Nanobody variants against a Micrococcales MauE domain protein

The target is a methylamine utilisation protein MauE domain-containing protein from Micrococcales.

Target sequence: MSSADAPHVTTPGPAALTSVMFAVTGVTHLARPRTFDAIVPRMLPGPARAWTIGSGLIELALAGAVWNRRTRRGGGLASAVFLVAVFPANVRTVRLVRDRSARARAMAWARLPVQVPLVILALRAATDPR

Starting nanobody, numbered sequentially along the chain: QVQLQESGGGLVQAGGSLRLSCAASERIPSDFDMGWFRQAPGREREFLAQIRLSDGSTYYAESVKDRTTISRDNAKNTVYLEMNNLNADDTGIYFCAAWRLPPFGMGGFEEYWGQGTQVTVSS

This is the structural model for those sequences.
């Protein structure tokens, strides 16, 4: 019997973390789309609002797919692909703050490498037994 | 929506001082920054100063750091810019802005701009 059976503070696994992240961000896209419209890359066809709403709905679907153990493998893999696909929005954020303080620019630049652990987390979520 | 209104612009003598105010139409959440920019004719908009609303920390552009002060009045939703020892190069339109870079995944970027106030420095 491992110490993991003892009552203790919740230790969420990769699937739970990934699912909660997408649930929160997906809801935020739908509740406050204006903040996301600004970071939609200009080269994409159609109105920015459509991309914001569409990506929010995709994030909610990914949250459900990762939460459900039956779909978790596909959900985690799809989440990793989605995270790579939205990277250009983070690049646009860097451009939007280029004329702000050094702190704001640093925070925006710091978001770019955060991409790597999030993709890794999504891939780990795909095989999370919990 | 938040609306920002600048005041205090106008004609100023070289060597004089400038004091601008930026009033917000409603309380701005503490996770925003507020700041000042200016745009001289034929030039790109230039950052001058900012203040973080959560802790009052300030940041200044190096070009004006030695003669510029940004401050706020928590009770009035108002931010001030004071700039001393003005010269002709300080002529331009001065803009107030408020912006927030939310935590990763919680939003992209949120900003509000004032309409700008003209400052003209005569020699």
């Amino acid at each position: 019997m491992s110490s993991a059976d003892a009552p203790h503070v919740t230790t969420p696994g990769p699937a739970a973390l990934t699912s909660v992240m997408f649930a929160v961000t997906g809801v935020t896209h739908l509740a406050r789309p204006r903040t996301f419209d600004a970071i939609v890359p200009r080269m994409l066809p159609g109105p920015a609002r459509a991309w914001t709403i569409g990506s929010g709905l995709i994030e909610l679907a990914l949250a459900g797919a990762v939460w459900n153990r039956r779909t978790r493998r596909g959900g985690g893999l799809a989440s990793a692909v989605f995270l790579v696909a939205v990277f250009p929005a983070n690049v646009r954020t860097v451009r939007l703050v280029r004329d702000r303080s050094a702190r704001a620019r640093a925070m925006a630049w710091a978001r770019l490498p955060v991409q790597v652990p999030l993709v890794i987390l999504a891939l780990r979520a795909a095989t999370d037994p919990r | 929506q938040v609306q920002l209104q600048e005041s205090g612009g106008g004609l100023v003598q070289a060597g004089g001082s400038l004091r601008l105010s930026c009033a917000a139409s409603e309380r701005i959440p503490s996770d925003f920054d507020m700041g000042w920019f200016r745009q001289a004719p034929g030039r790109e908009r230039e950052f001058l100063a900012q203040i973080r609303l959560s802790d009052g920390s300030t940041y200044y552009a190096e070009s004006v750091k030695d003669r510029t002060t940004i401050s706020r009045d928590n009770a009035k939703n108002t931010v001030y810019l004071e700039m001393n020892n003005l010269n002709a190069d300080d002529t331009g339109i001065y803009f107030c802005a408020a912006w927030r870079l939310p935590p990763f995944g919680m939003g992209g970027f949120e900003e509000y701009w004032g309409q700008g106030t003209q400052v003209t420095v005569s020699s």

All structures and binding effects described here are computed, and none has been measured.

1. What does G108Y do, given that the binder's Gly108, in CDR3, only grazes the target's Thr35, Phe36, Ile39, Thr93 and Arg111? The variant ranks far lower than the starting design and has no reliable pose. A glycine surrounded by so many neighbours probably has no room for a ring, and may also allow a backbone turn that tyrosine resists.

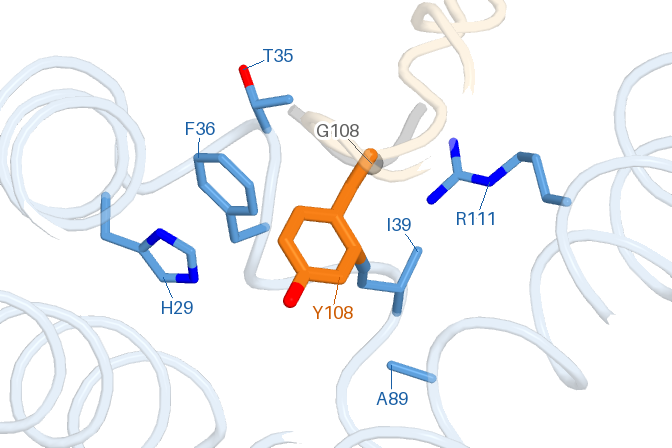
G108Y near the target's Thr35, Phe36, Ile39 and Arg111, with the old side chain gray, the new one orange and target residues blue. Only one of the repeated predictions is pictured each time, with dashes for its possible hydrogen bonds; a bond that most other predictions lack is treated as absent in the text.

2. The binder's Met106, also in CDR3, rests on the target's Val24. How does M106F fare? It is predicted to boost binding and becomes the working design. Phe106 lies against the target's helical Met21 and Thr25, although the binder's Phe104 loses its packing on target Arg111 and Val114. A flat, rigid ring may cover this largely nonpolar patch better than a flexible methionine.

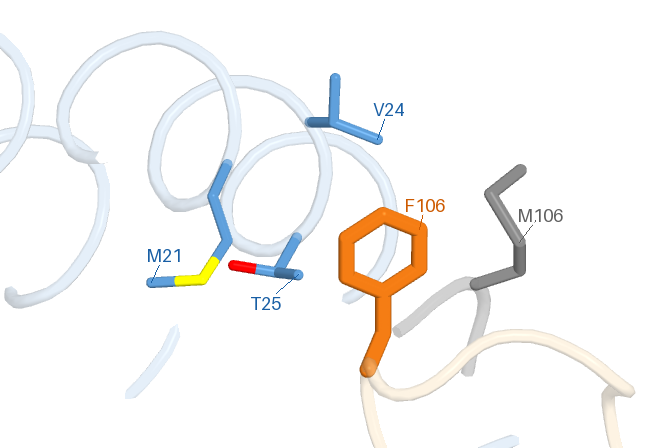
M106F beside the target's Met21, Val24 and Thr25.

3. What follows from Y112H, where the binder's CDR3 Tyr112 leans on the target's Arg34? This is a poorer predicted binder than the working design. His112 still touches Arg34, but the binder's Glu111 trades its backbone hydrogen bond to that residue for a salt bridge with target Arg100, among other shifts. The smaller ring may support the arginine less well.

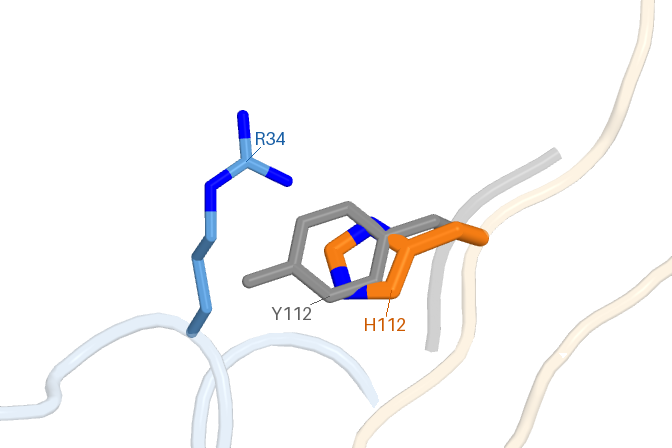
Y112H next to the target's Arg34.

4. Trp99, at the base of the binder's CDR3, packs against Arg100 in a target loop. What is the effect of W99L? Predicted binding is greatly diminished, and no dependable pose emerges. Leucine keeps the hydrophobic character but lacks the broad aromatic face that suits an arginine. The tryptophan may also brace CDR3 itself.

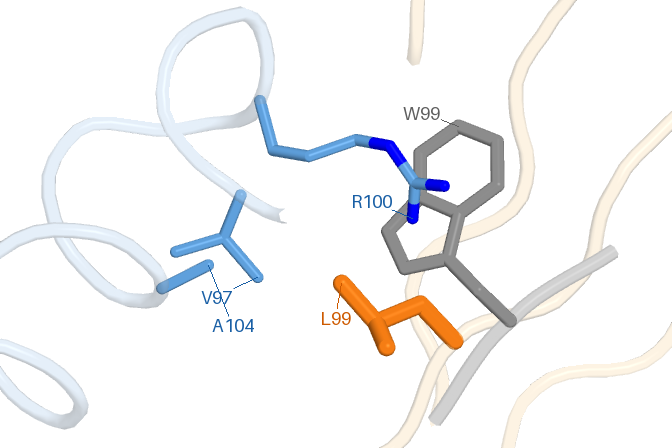
W99L with the target's Val97, Arg100 and Ala104.

5. The binder's Gln50, in CDR2, hydrogen bonds to both the backbone and side chain of target Ser101. In CDR3, Phe104 brushes target Arg111, while Glu110 packs on target Arg34 and Thr35 and hydrogen bonds to the latter. How does Q50E+F104L+E110F compare? It ranks far below the working design, with its placement uncertain. Glutamate lacks glutamine's hydrogen bond donor, and phenylalanine cannot replace the polar bond to Thr35, but no single replacement can be blamed.

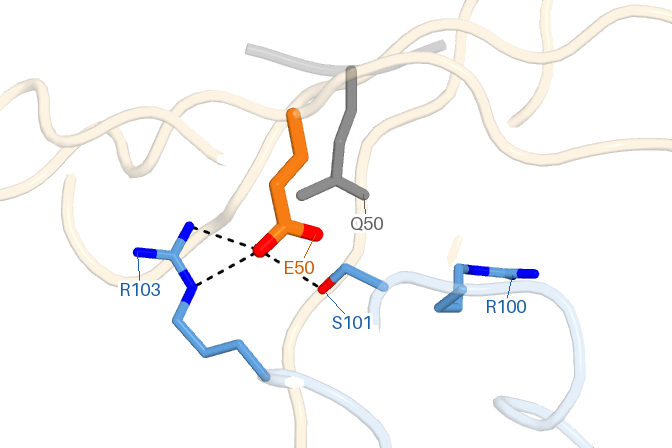
Q50E near the target's Arg100, Ser101 and Arg103.

6. What happens with L101D, when the binder's CDR3 Leu101 sits against Ala104, Met107, Ala108 and Arg111 on a target helix? The variant is a much poorer predicted binder and finds no convincing pose. Despite the nearby arginine, this surface is mostly nonpolar, so aspartate would probably lose both the packing and its surrounding water with little in return.

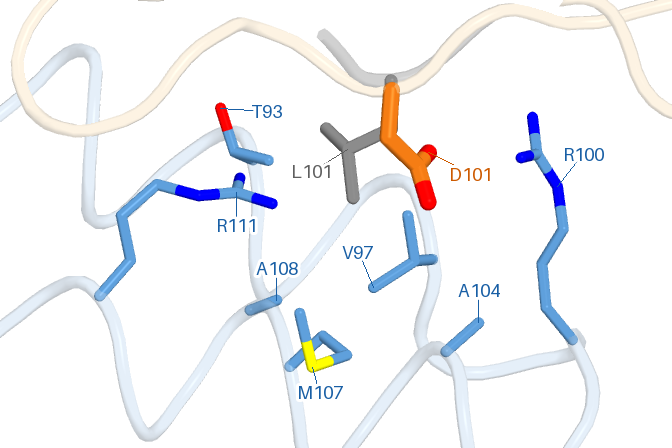
L101D among the target's Ala104, Met107, Ala108 and Arg111.

7. In the binder's CDR2, Gln50 bonds to target Ser101 and Tyr59 lies over target Arg100 and Ser101, while the backbone of CDR3 Gly108 now hydrogen bonds to target Arg111. Where does Q50Y+Y59F+G108R rank? Far lower than the working design, and without a trustworthy pose. Crowding at position 108 would fit the result for G108Y, though the CDR2 replacements could contribute as well.

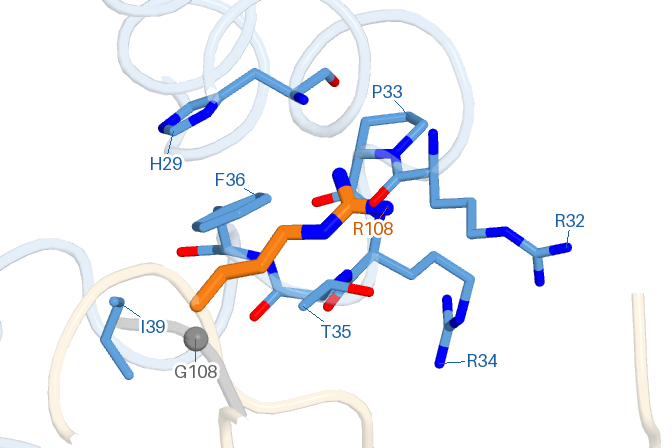
G108R near the target's Arg34, Thr35, Phe36 and Ile39.

8. Consider F104Q+E110Q+Y112F, all in the binder's CDR3: Phe104 lightly touches target Arg111, Glu110 contacts target Arg34 and Thr35, and Tyr112 also meets Arg34. What is the combined effect? It is predicted to diminish binding sharply, leaving the pose unresolved. The variant removes an aromatic ring, a negative charge beside an arginine and a hydroxyl, and their separate costs are unknown.

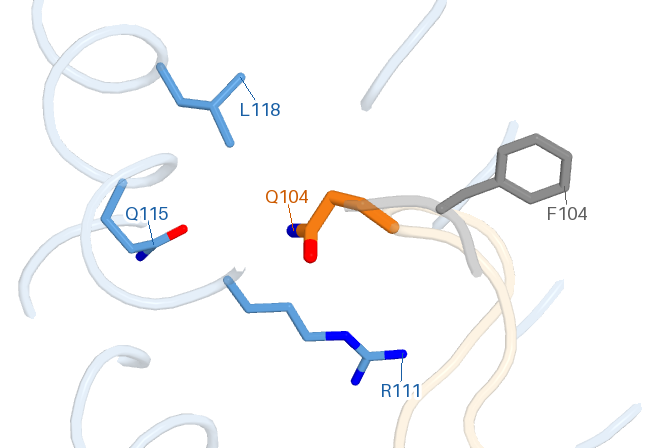
F104Q near the target's Arg111, Gln115 and Leu118.

9. The binder's Phe106 covers target Met21 and Thr25, Gly107 skims target Phe36, Asn90 and Arg111, and Glu110 lies against target Arg34 and Thr35. What does F106Y+G107R+E110F bring? It ranks much lower, and no reliable arrangement is found. An arginine at 107 could be crowded or repelled by target Arg111, but either of the other replacements might also be responsible.

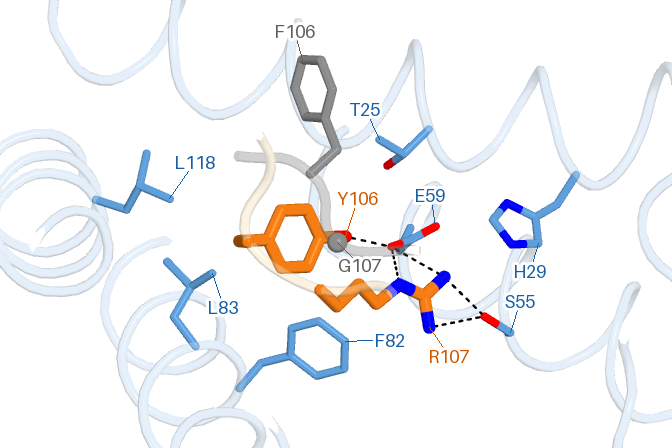
F106Y and G107R with the target's Thr25, His29, Phe82 and Leu83.

10. How does Q50N affect predicted binding, keeping the amide with which the binder's Gln50 bonds to target Ser101 but shortening it by one carbon? It makes a far poorer predicted binder, with no well-defined pose. The likely reason is reach: the amide may need glutamine's full length to meet the serine. This also offers a possible explanation for the earlier variants that altered Gln50.

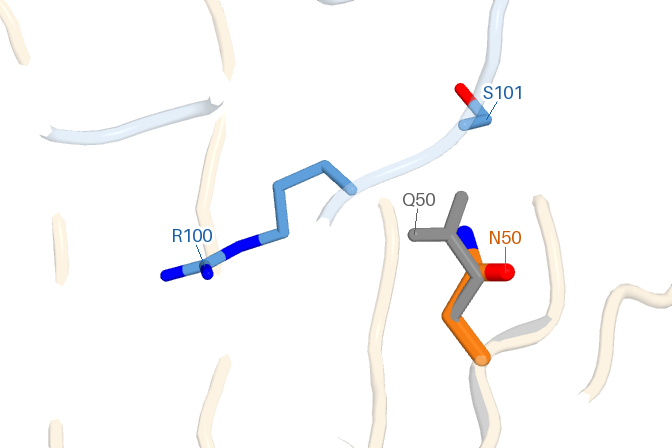
Q50N beside the target's Arg100 and Ser101.

11. What about Q50S+G108K+Y112T, at the binder residues that respectively bond to target Ser101, bond through the backbone to target Arg111 and pack on target Arg34? The combination ranks far below the working design and cannot be placed with confidence. Each position has already fared poorly when changed alone, so lost reach, crowding and a missing ring may all contribute.

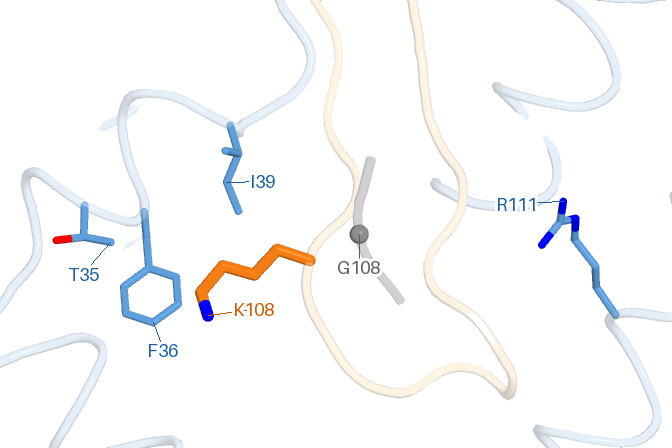
G108K among the target's Thr35, Phe36, Ile39 and Arg111.

12. The binder's Leu101 packs along the target helix from Ala104 to Arg111. How does L101Y turn out? It is predicted to diminish binding, though less than L101D. Tyr101 keeps the target's Met107, Ala108 and Arg111 and exchanges Ala104 for Thr93. Elsewhere, the binder's Pro102 loses its backbone bond to target Arg111 and Gln50 no longer packs on target Ser101, despite new polar contacts from binder Glu111 and Tyr112. The site seems to prefer a nonpolar side chain of moderate size.

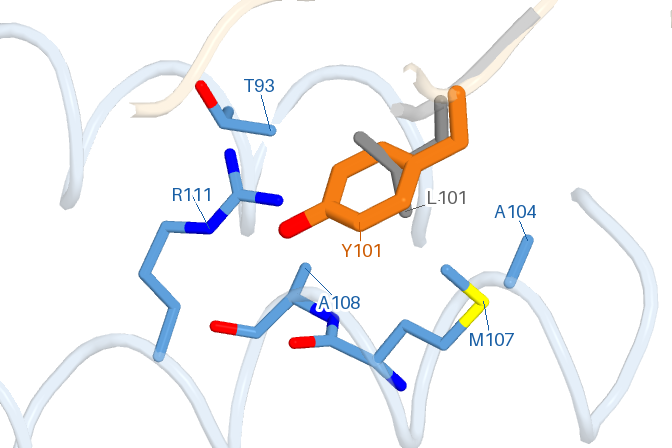
L101Y with the target's Thr93, Ala104, Met107, Ala108 and Arg111.

13. Pro102 in the binder's CDR3 makes a backbone hydrogen bond to target Arg111. What is the result of P102G? The variant ranks higher and, with M106F retained, becomes the working design. Gly102 only brushes target Thr35, but the binder's Phe104 now packs on target Ala110, Arg111 and Val114. Binder Leu101 and Gly108 lose contacts with Arg111, and Phe106 leaves target Met21. A freer backbone perhaps lets the loop seat Phe104 better, though the contacts alone show no clear gain.

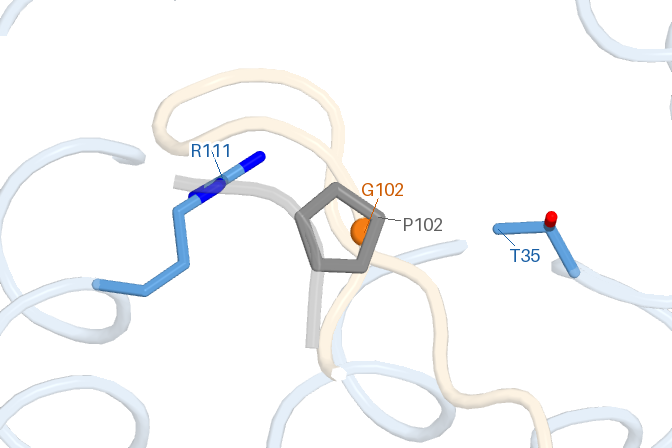
P102G near the target's Thr35 and Arg111.

14. In the binder's CDR3, Pro103 has no lasting target contact, the Gly105 backbone bonds to target Arg111, and Phe109 packs on target Leu96 and Val97 while forming a backbone-to-backbone hydrogen bond with target Thr35. How does P103A+G105P+F109Y perform? It is a better predicted binder, and all three replacements join the working design. Tyr109 keeps the phenylalanine's contacts, adds packing on target Ala38 and hydrogen bonds to target Arg100. Ala103 and Pro105 merely graze target Arg111 and Val114, respectively. The new hydroxyl is an appealing explanation, but moving the proline may also favor a useful loop shape, and the effects are not separated.

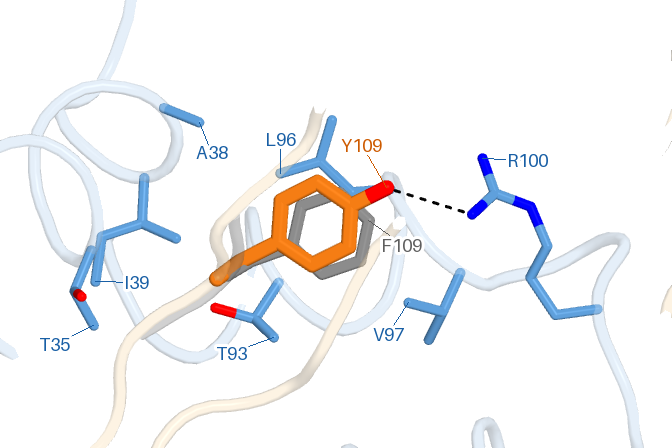
F109Y among the target's Thr35, Ala38, Leu96, Val97 and Arg100.

15. The binder's Asp33, in CDR1, makes no persistent target contact. In the working design its Gly102 backbone bonds to target Arg111, which Ala103 lightly touches. What comes of D33E+G102F+A103G? Predicted binding is strongly diminished. Phe102 keeps the backbone bond and packs on target Thr35, while Glu33 and Gly103 just reach target Ser101 and Met107, respectively. The binder's Phe104 loses its packing on Arg111, so the loop may be shifted, but these modest changes do not explain so large a drop.

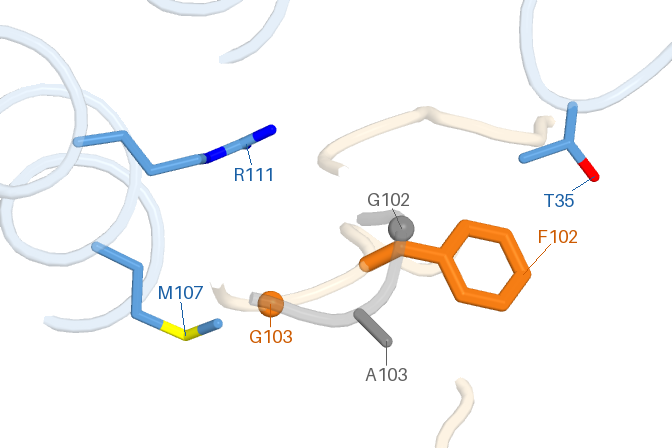
G102F and A103G near the target's Thr35, Met107 and Arg111.

16. What does D33E do alone, lengthening a binder side chain that has no regular partner on the target? It ranks lower than the working design. Glu33 gains a hydrogen bond to target Ser101, while packing on target Arg100 passes from the binder's framework Phe47 to Gln50. The longer acid may disturb the fit around this target loop. The drop is smaller than in the previous variant, suggesting that the CDR3 replacements there add a cost.

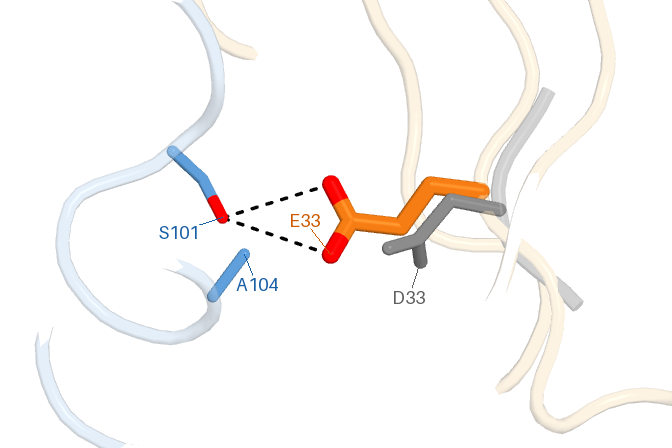
D33E beside the target's Ser101 and Ala104.

17. The binder's CDR2 Tyr59 packs on target Arg100 and Ser101 and now also hydrogen bonds to target Arg105. How does Y59S compare? It is a poorer predicted binder. Ser59 holds no consistent contact, and the binder's Phe47 comes away from target Asp99, although binder Glu111 gains a salt bridge with target Arg100. Serine keeps a hydroxyl but probably lacks the reach and surface that the ring supplies.

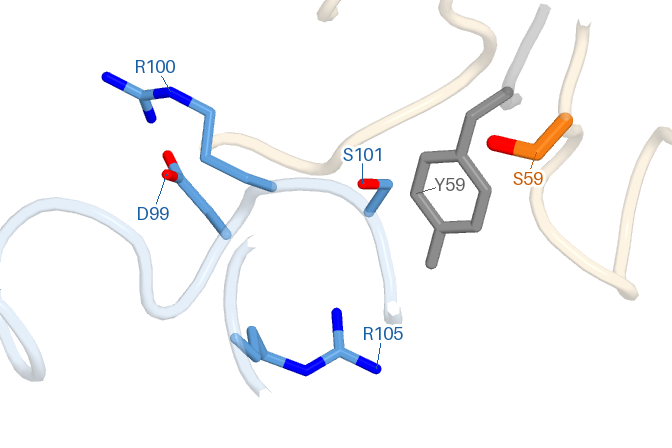
Y59S with the target's Asp99, Arg100, Ser101 and Arg105.

18. Arg52 in the binder's CDR2 lies against target Arg103, bringing two positive charges together. What is the effect of reversing one with R52E? The replacement is predicted to diminish binding. Glu52 does form a salt bridge with Arg103, but the binder's Tyr59 stops packing on target Arg100. Arginines can stack despite their charge, and a salt bridge may not repay the lost packing.

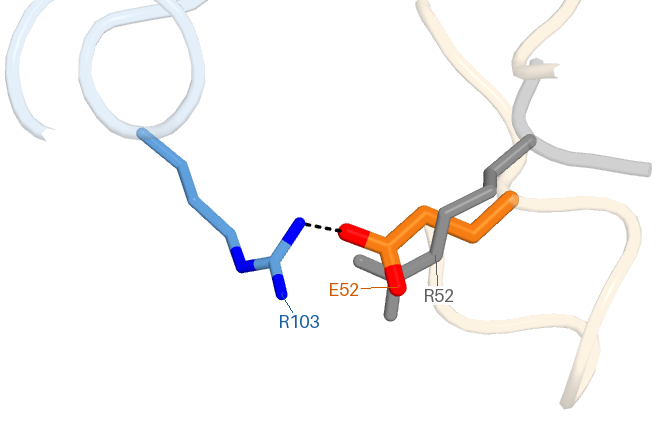
R52E facing the target's Arg103.

The best design overall comes from variant 14 and carries P102G+P103A+G105P+M106F+F109Y, all in CDR3. It ranks far higher than the starting design, and its interface is predicted with moderate confidence.

Final sequence: QVQLQESGGGLVQAGGSLRLSCAASERIPSDFDMGWFRQAPGREREFLAQIRLSDGSTYYAESVKDRTTISRDNAKNTVYLEMNNLNADDTGIYFCAAWRLGAFPFGGYEEYWGQGTQVTVSS

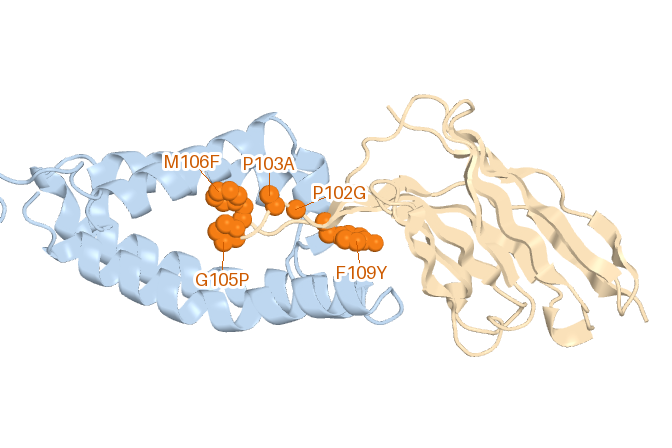
The final complex, with the target pale blue, the binder pale orange and side chains that differ from the start shown as orange spheres.

The predictions favor a binder that surrounds the target's Arg100 and Ser101 loop with aromatic rings and a well-placed amide. On the binder, that means Trp99 and Tyr59, alongside framework Phe37 and Phe47, and the full length of glutamine at 50. Against the target's helices, they favor a medium-sized nonpolar residue at binder position 101 for Ala104 and Met107, phenylalanine at 106 for Thr25, and tyrosine at 112 for Arg34. Binder Tyr109 spans the target's Thr35, Leu96, Val97 and Arg100, though it is tested only together with Ala103 and Pro105. Glycine is favored at binder positions 102 and 108, whose backbones bond to target Arg111, with binder Phe104 packed nearby.

The predictions disfavor bulk at binder position 108, an acid or a large ring at 101, and shorter side chains at 50, 59, 99 and 112. They also give little reason to chase single polar contacts on this arginine-rich surface: D33E and R52E each create one, and both rank lower.